A nanobody against a MarR-type protein from Sphingomonadaceae

An isoleucine in a loop, just beyond a short strand, was the hydrophobic landmark of this site. Beside it lay a helical surface where small alanines sat among charged side chains. The target was an HTH marR-type domain-containing protein from Sphingomonadaceae, possibly just one domain of it, and the binder was a nanobody of 119 residues. The structures and binding effects described here, however plausible, were computed and not measured.

Target sequence: MAAADALAPKLGRLQRMTEAAIRDAGDSGLTADEVAARLKMDRWSVQPRTSELRRKGIIRDSGQRRPNITGKAAIVWIAAPAEQPAS

Starting nanobody: EVQLVESGGGVVQPGGSLRLSCAASGSTSNIIYMAWYRQAPGKQRELVALIFINDARSSADSVKGRFTISRVNAKDTVYLQMNSLRPEDTALYYCYMLQLGPGRSVEYWGQGTLVTVSS

Co-folded model of the target and the binder:
């Protein structure tokens, strides 16, 4: 509640920075760890932002995989197509 | 364009050490990560170690504790310190760079440097 409210502006900015980094990567995309490295942030600051952006339909799984910091295959994120319905 | 030039390969006895170097030249901005891969005859190329632009790094399980990737602050040279070498480490070792380009990433591969571990 109060703690979540105090964090909201910071998380919103982190989410926008994460989205921007992924959009700048174009079709090549970025994994969460690649975003974190580029933004000079901890991976755990970025990882939740990718989940939030995915749920919002702002980014999507490219189908490609690249190694994360543990060496395991990670999702390569790309910007989602502009699918906002005009209804 | 980026060129990657590996050096430091050679023949070494089991238990020995080698240090591989990879010098990058050309337009080296916007690096996503650099890595070492290896390929033994008849096998698929495999990741050995990687290092991100923020110096976060790891090594594959098969070489963990024996191989360490590092980078100079200029980010144009990476190293692979290879200790406690075994015959199964015999392979052609490639330097790799993933660079963010306009609209798409670009992969660069070195020519490879041969490491032979034999008595």
């Amino acid at each position: 509640m109060a703690a979540a409210d105090a964090l909201a502006p910071k998380l919103g900015r982190l989410q926008r920075m994460t989205e921007a980094a992924i959009r700048d990567a174009g079709d090549s995309g970025l994994t969460a760890d690649e975003v974190a490295a580029r933004l000079k942030m901890d991976r755990w600051s970025v990882q939740p932002r990718t989940s939030e952006l995915r749920r919002k339909g702002i980014i999507r799984d490219s189908g490609q995989r690249r190694p994360n910091i543990t060496g395991k295959a990670a999702i390569v994120w790309i910007a989602a197509p502009a699918e906002q319905p005009a209804s | 364009e980026v060129q990657l030039v590996e050096s430091g390969g050679g023949v070494v006895q089991p238990g020995g050490s080698l240090r591989l170097s990879c010098a990058a030249s050309g337009s080296t901005s916007n690096i996503i990560y650099m890595a070492w891969y290896r390929q033994a005859p008849g096998k698929q190329r495999e990741l050995v170690a990687l290092i991100f632009i923020n110096d976060a790094r790891s090594s594959a399980d098969s070489v963990k504790g024996r191989f360490t990737i590092s980078r100079v602050n200029a980010k144009d040279t990476v190293y692979l310190q290879m200790n406690s070498l075994r015959p199964e480490d015999t392979a052609l070792y490639y330097c790799y760079m993933l660079q963010l380009g306009p609209g798409r990433s670009v992969e660069y591969w070195g020519q490879g440097t041969l490491v032979t571990v034999s008595s």

At the outset, the nanobody's CDR2 spanned the target's Ile69 and the helix bearing Glu34 and Ala37. CDR1 met Glu34 and Pro67, while CDR3 reached Arg66 and the stretch from Ala25 to Ser28. A script chose the substitutions, and each variant was compared with the reference, meaning the best design up to that point.

The first variant had leucine in place of Ala56, a CDR2 residue resting against the target's Ile69. After this substitution, the binder was predicted to hold the target more loosely than the reference did. Leucine still met Ile69 but found no other partner, so its extra bulk apparently bought nothing.

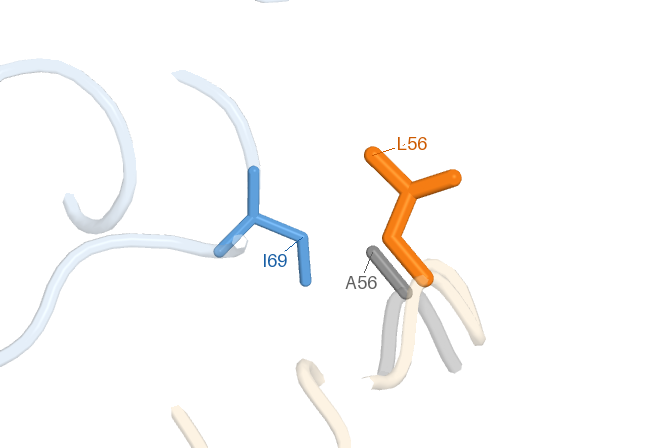
Leucine in place of Ala56 beside the target's Ile69, with the old side chain gray, the new one orange and the target's residues blue. Throughout, dashed lines are the polar contacts of just the one model drawn; the description keeps to bonds found in a majority of the models.

Next the binder received tyrosine in place of Phe52, phenylalanine in place of both Ile53 and Leu100, and lysine in place of Gly103. On the target, Phe52 had touched Asp33, Glu34, Ala37, Asn68 and Ile69. Ile53 had met Ala37, Leu100 had met Ala25, and Gly103 had shared a backbone hydrogen bond with Asp27. What followed was impaired binding in the prediction. Tyr52 lost Asn68 and Ile69, and Phe53 only grazed the helix, although Phe100 added the target's Leu30 and Arg38 and Lys103 kept the backbone bond. The losses in CDR2 were a plausible cause, but no substitution was isolated.

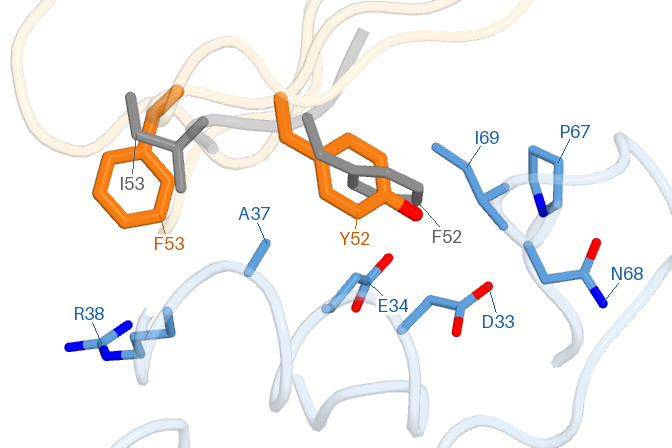
Tyrosine in place of Phe52 and phenylalanine in place of Ile53, with target residues including Glu34, Ala37, Asn68 and Ile69.

Another variant put isoleucine in place of Ala56, again opposite the target's Ile69. All told, it was predicted to bind more weakly. The Ile69 contact persisted, leaving the loss unexplained, though the leucine and isoleucine results together suggested little room for a larger side chain.

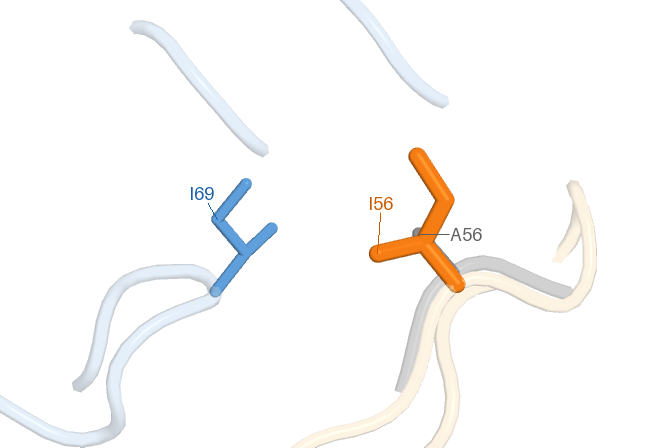
Isoleucine in place of Ala56, beside the target's Ile69.

In CDR3, proline was tried in place of Gly103, whose backbone bonded to that of the target's Asp27. Incorporating it boosted predicted affinity, and this variant became the reference. The bond survived, and the binder's Gly101 gained a backbone hydrogen bond to the target's Ser28. Proline restricts a backbone that glycine leaves flexible, so it may have held the loop in a shape suited to binding.

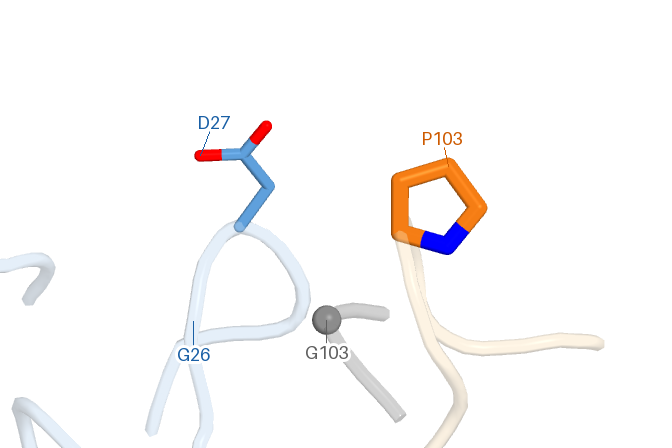
Proline in place of Gly103, near the target's Gly26 and Asp27.

Onto that design went lysine in place of both Tyr33 and Arg57, phenylalanine in place of Leu100, and valine in place of Ser105. Tyr33 had leaned on the target's Pro67, Arg57 had skimmed Ile69, Leu100 had touched Ala25, and Ser105 had contacted and hydrogen-bonded to Ser28. After these substitutions, the modelled binder held on more tightly than the reference, and all four were carried forward.

Lys33 formed a salt bridge with the target's Glu34 and a hydrogen bond to the backbone of Pro67, despite lying near the like charge of Arg66. Phe100 lay against the target's Asp24 and Arg38. Val105 kept the Ser28 interactions, added packing against Ala25 and Leu30, and made a backbone bond with Ala25. Lys57 remained peripheral. Charge pairing and broader CDR3 packing could both have helped, but their shares could not be separated.

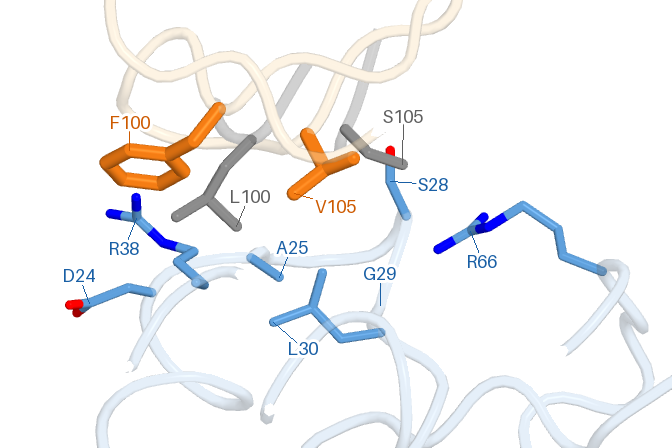
Valine in place of Ser105 and phenylalanine in place of Leu100 near the target's Asp24, Ala25, Ser28, Leu30 and Arg38, with the old binder laid onto the new pose.

The binder was then changed by phenylalanine in place of Leu50, a CDR2 residue that by now touched the target's Ile69. A severe impairment of predicted binding followed. The ring reached Pro67, Asn68 and Ile69, and CDR3 gained a backbone bond to Asp24. However, the binder's Ser58 lost its hydrogen bond to Ile69, and framework Leu47 left the target's Gly71. The larger ring may have wedged its neighbours away from the target loop.

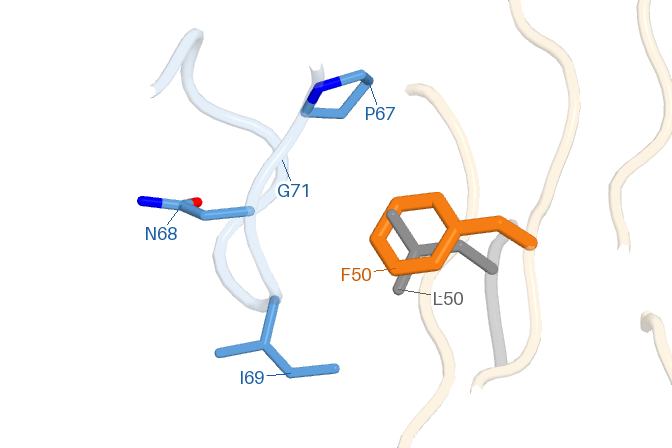
Phenylalanine in place of Leu50, with the target's Pro67, Asn68, Ile69 and Gly71.

Leucine in place of Phe52 altered the residue that spanned the target's helix and its Asn68 and Ile69. Overall, this variant was computed to bind more weakly. Leucine retained Ala37 and Ile69 but gave up Asp33, Glu34 and Asn68, suggesting that hydrophobicity alone could not replace the reach of a flat ring.

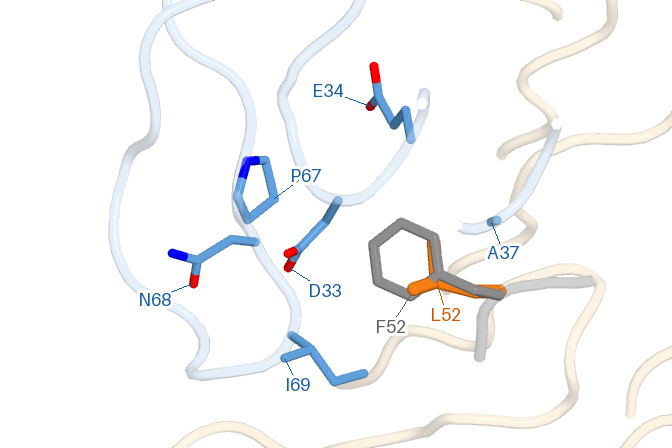
Leucine in place of Phe52, among the target's Asp33, Glu34, Ala37 and Pro67 through Ile69.

The next variant combined isoleucine in place of both Asn30 and Leu50, leucine in place of Ile32, and arginine in place of Val105. On the target, Asn30 had brushed Arg38, Ile32 had met Glu34 and Arg38, Leu50 had met Ile69, and Val105 had sat among Ala25, Ser28 and Leu30. Incorporating the set sharply reduced expected affinity. No reliable bound structure emerged, so contacts could not explain the loss. A long, charged arginine may have fitted poorly where valine had nestled, but any of the four could have contributed.

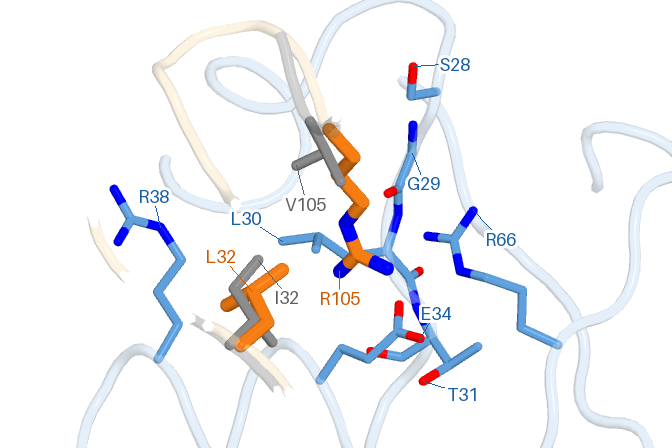
Arginine in place of Val105 and leucine in place of Ile32, laid onto the earlier pose near the target's Ser28, Leu30, Glu34 and Arg38.

Asparagine was tried in place of Phe100, whose ring lay against the target's Asp24 and Arg38. With this substitution, the binder's predicted hold was looser than that of the reference. Asparagine touched and hydrogen-bonded to Arg38 but lost Asp24, while the binder's Ile32 and Leu47 also shed contacts. The new polar bond apparently did not repay the loss of a broad aromatic surface.

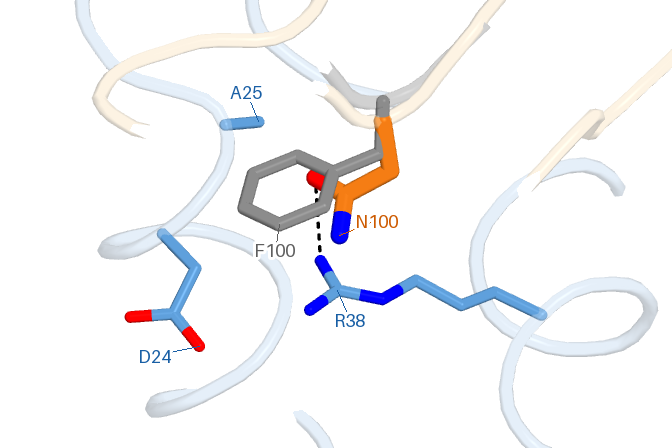
Asparagine in place of Phe100, with the target's Asp24, Ala25 and Arg38.

The binder next took lysine in place of Leu50, leucine in place of Ile53, isoleucine in place of Leu98, and tyrosine in place of Phe100. The target partners had been Ile69 for Leu50, Ala37 for Ile53, Glu34 and Arg66 for Leu98, and Asp24 and Arg38 for Phe100. The computed result was a large impairment of binding, and the complex could not be modelled with confidence. Burying a charge at position 50 was one possible cause.

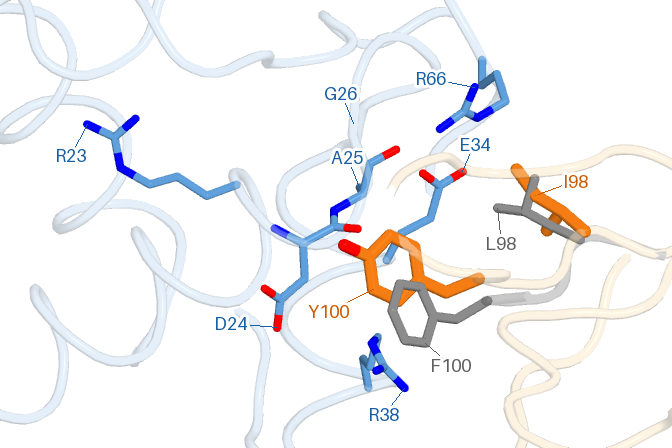
Tyrosine in place of Phe100 and isoleucine in place of Leu98, laid onto the earlier pose by the target's Asp24, Glu34, Arg38 and Arg66.

Lysine in place of Phe52 put a positive charge where the ring had touched the target's acidic Asp33 and Glu34, along with Ala37, Asn68 and Ile69. On balance, the variant was predicted to bind far more weakly, and its placement was uncertain. Despite the nearby acids, this position seemed to need a nonpolar surface between Ala37 and Ile69.

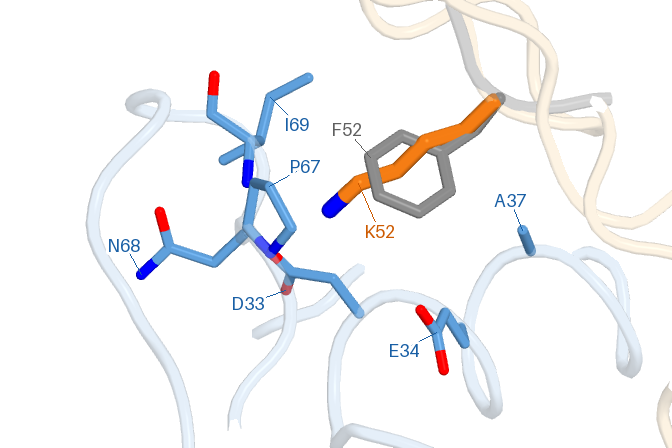
Lysine in place of Phe52, laid onto the earlier pose near the target's Asp33, Glu34, Ala37 and Ile69.

Threonine in place of Ser58 added a methyl group to the CDR2 residue that bonded to the backbone of the target's Ile69. Incorporating it left predicted affinity about the same, and the reference stood. Threonine exchanged the hydrogen bond for packing against Ile69, while the binder's Leu50 shifted from Ile69 to Pro67. These trades may have roughly cancelled.

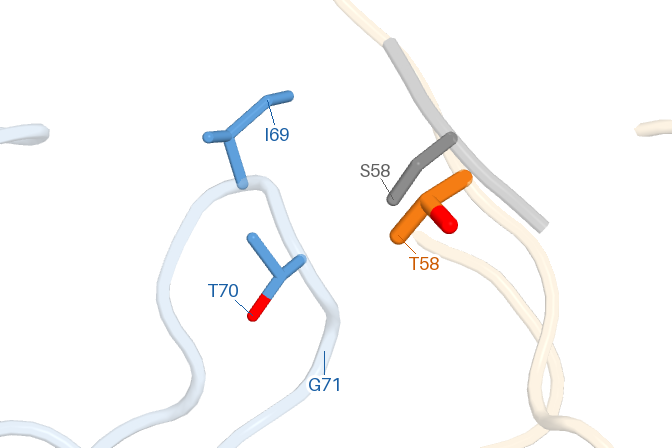
Threonine in place of Ser58, beside the target's Ile69, Thr70 and Gly71.

Another variant carried serine in place of Asn30, glycine in place of both Ile53 and Ser58, and alanine in place of Gly101. Asn30 had grazed the target's Arg38, Ile53 had rested on Ala37, Ser58 had bonded to Ile69, and Gly101 had lacked a steady partner. After these substitutions, the binder was predicted to hold on more tightly, and it became the reference.

The new residues themselves made little or no contact. Elsewhere, the binder's Asn54 gained a hydrogen bond to the backbone of the target's Met41, Phe100 reached Ala25, and Pro102 met Asp24, while Val105 lost Ala25 and Ile32 lost Arg38. Trimming CDR2 may have let the binder settle differently, though no single substitution could be credited.

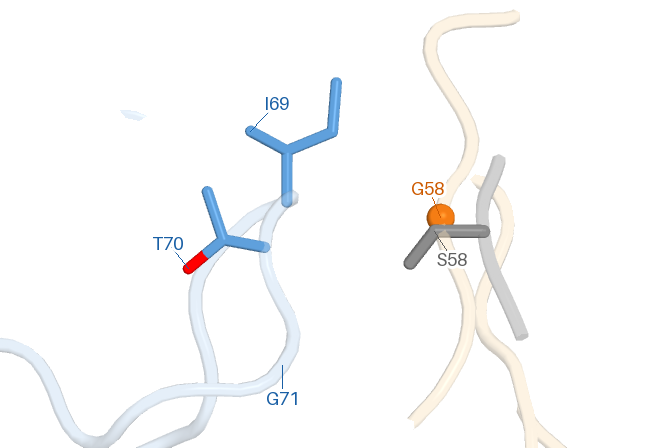
Glycine in place of Ser58, beside the target's Ile69, Thr70 and Gly71.

That design was changed by histidine in place of Ile32, isoleucine in place of Leu50, proline in place of Leu98, and methionine in place of Pro102. On the target, Ile32 had touched Glu34, Leu50 had touched Pro67, Leu98 had met Glu34 and Arg66, and Pro102 had met Asp24. What followed was a steep fall in predicted binding, with no trustworthy structure to inspect. Proline at position 98 might have distorted the base of CDR3, among other possibilities.

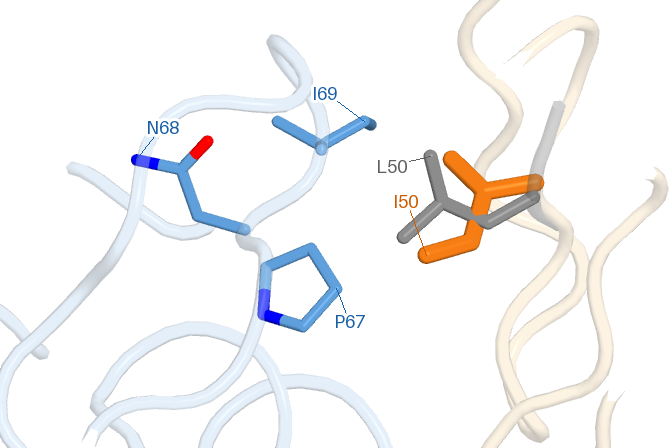
Isoleucine in place of Leu50, with the target's Pro67, Asn68 and Ile69.

Valine in place of both Leu50 and Leu98 came with asparagine in place of Gly53 and leucine in place of Val105. The two original leucines had covered the target's Pro67, Glu34 and Arg66, Gly53 had skimmed Ala37, and Val105 had engaged Ser28. All told, the variant was expected to bind much more weakly. Its contacts could not be assigned reliably, but shortening both leucines may have left gaps over the target's strand.

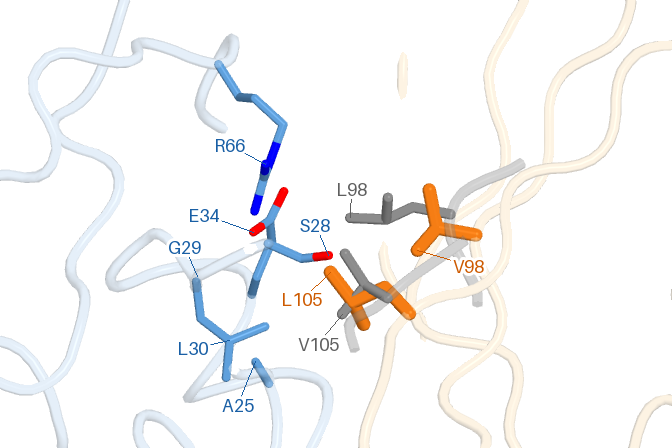
Leucine in place of Val105 and valine in place of Leu98, near the target's Ala25, Ser28, Leu30, Glu34 and Arg66.

A further variant had arginine in place of Leu50, glycine in place of Phe52, alanine in place of Pro102, and threonine in place of Val105. Leu50 had contacted the target's Pro67, Phe52 had bridged the helix and Ile69, and Pro102 and Val105 had met Asp24 and Ser28 respectively. Incorporating these greatly reduced computed affinity and left the binding arrangement unresolved. Removing the ring was a likely contributor, given the earlier single substitutions at position 52.

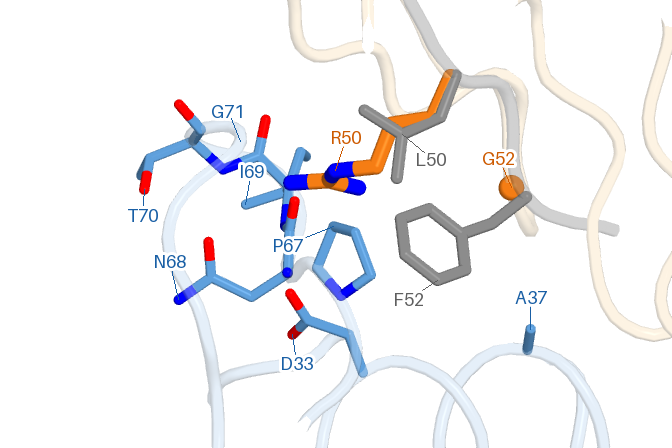
Glycine in place of Phe52 and arginine in place of Leu50, laid onto the earlier pose by the target's Asp33, Ala37 and Pro67 through Gly71.

Valine in place of Leu50 was also combined with glutamate in place of Leu98, aspartate in place of Phe100, and histidine in place of Pro103. The leucines had met the target's Pro67, Glu34 and Arg66, Phe100 had covered Asp24, Ala25 and Arg38, and the backbone partner of Pro103 was by now Gly26. After these substitutions, the predicted hold was far looser than that of the reference. No dependable complex was obtained, so repulsion between the new acids and the target's Glu34 and Asp24 remained a conjecture.

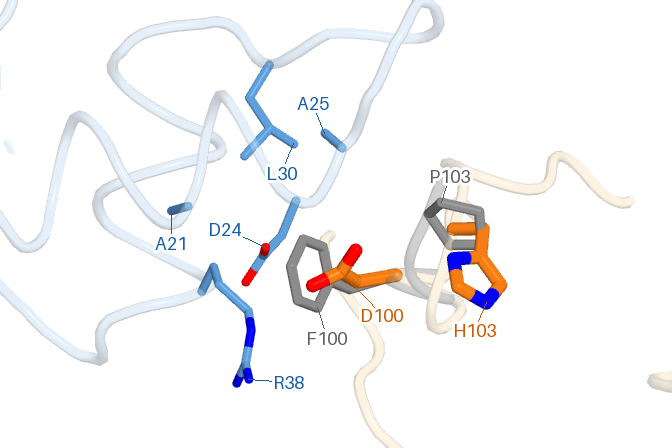
Aspartate in place of Phe100 and histidine in place of Pro103, laid onto the earlier pose near the target's Asp24, Ala25 and Arg38.

The best design overall carried Ser30, Lys33, Gly53, Lys57, Gly58, Phe100, Ala101, Pro103 and Val105. It was predicted to bind far better than the starting nanobody, and its interface was modelled with confidence.

Final nanobody: EVQLVESGGGVVQPGGSLRLSCAASGSTSSIIKMAWYRQAPGKQRELVALIFGNDAKGSADSVKGRFTISRVNAKDTVYLQMNSLRPEDTALYYCYMLQFAPPRVVEYWGQGTLVTVSS

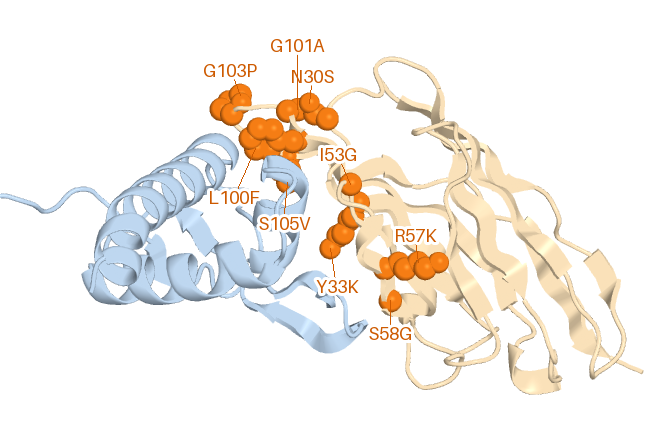
The whole final complex, with the target pale blue, the binder pale orange and the side chains that differ from the start as orange spheres.

For this target, the predictions favored a hydrophobic core in CDR2, with Phe52 bridging the target's helix and Ile69, and Leu50 beside Pro67. Neither leucine nor lysine could stand in for the ring. Every variant that altered Leu50 fared far worse, although only phenylalanine was tested alone. The binder's Leu98, against Glu34 and Arg66, also seemed worth keeping, but it was only ever changed together with Leu50.

Around that core, the predictions favored phenylalanine at binder position 100 over the target's Asp24 and Arg38, and proline at 103, probably to steady CDR3. Lysine at 33, paired with the target's Glu34, and a compact valine at 105 by Ser28 had support only as part of a group, as did the glycines at 53 and 58. The things to avoid were larger aliphatic side chains at 56, an aromatic ring at 50, a positive charge at 52 and a small polar residue at 100.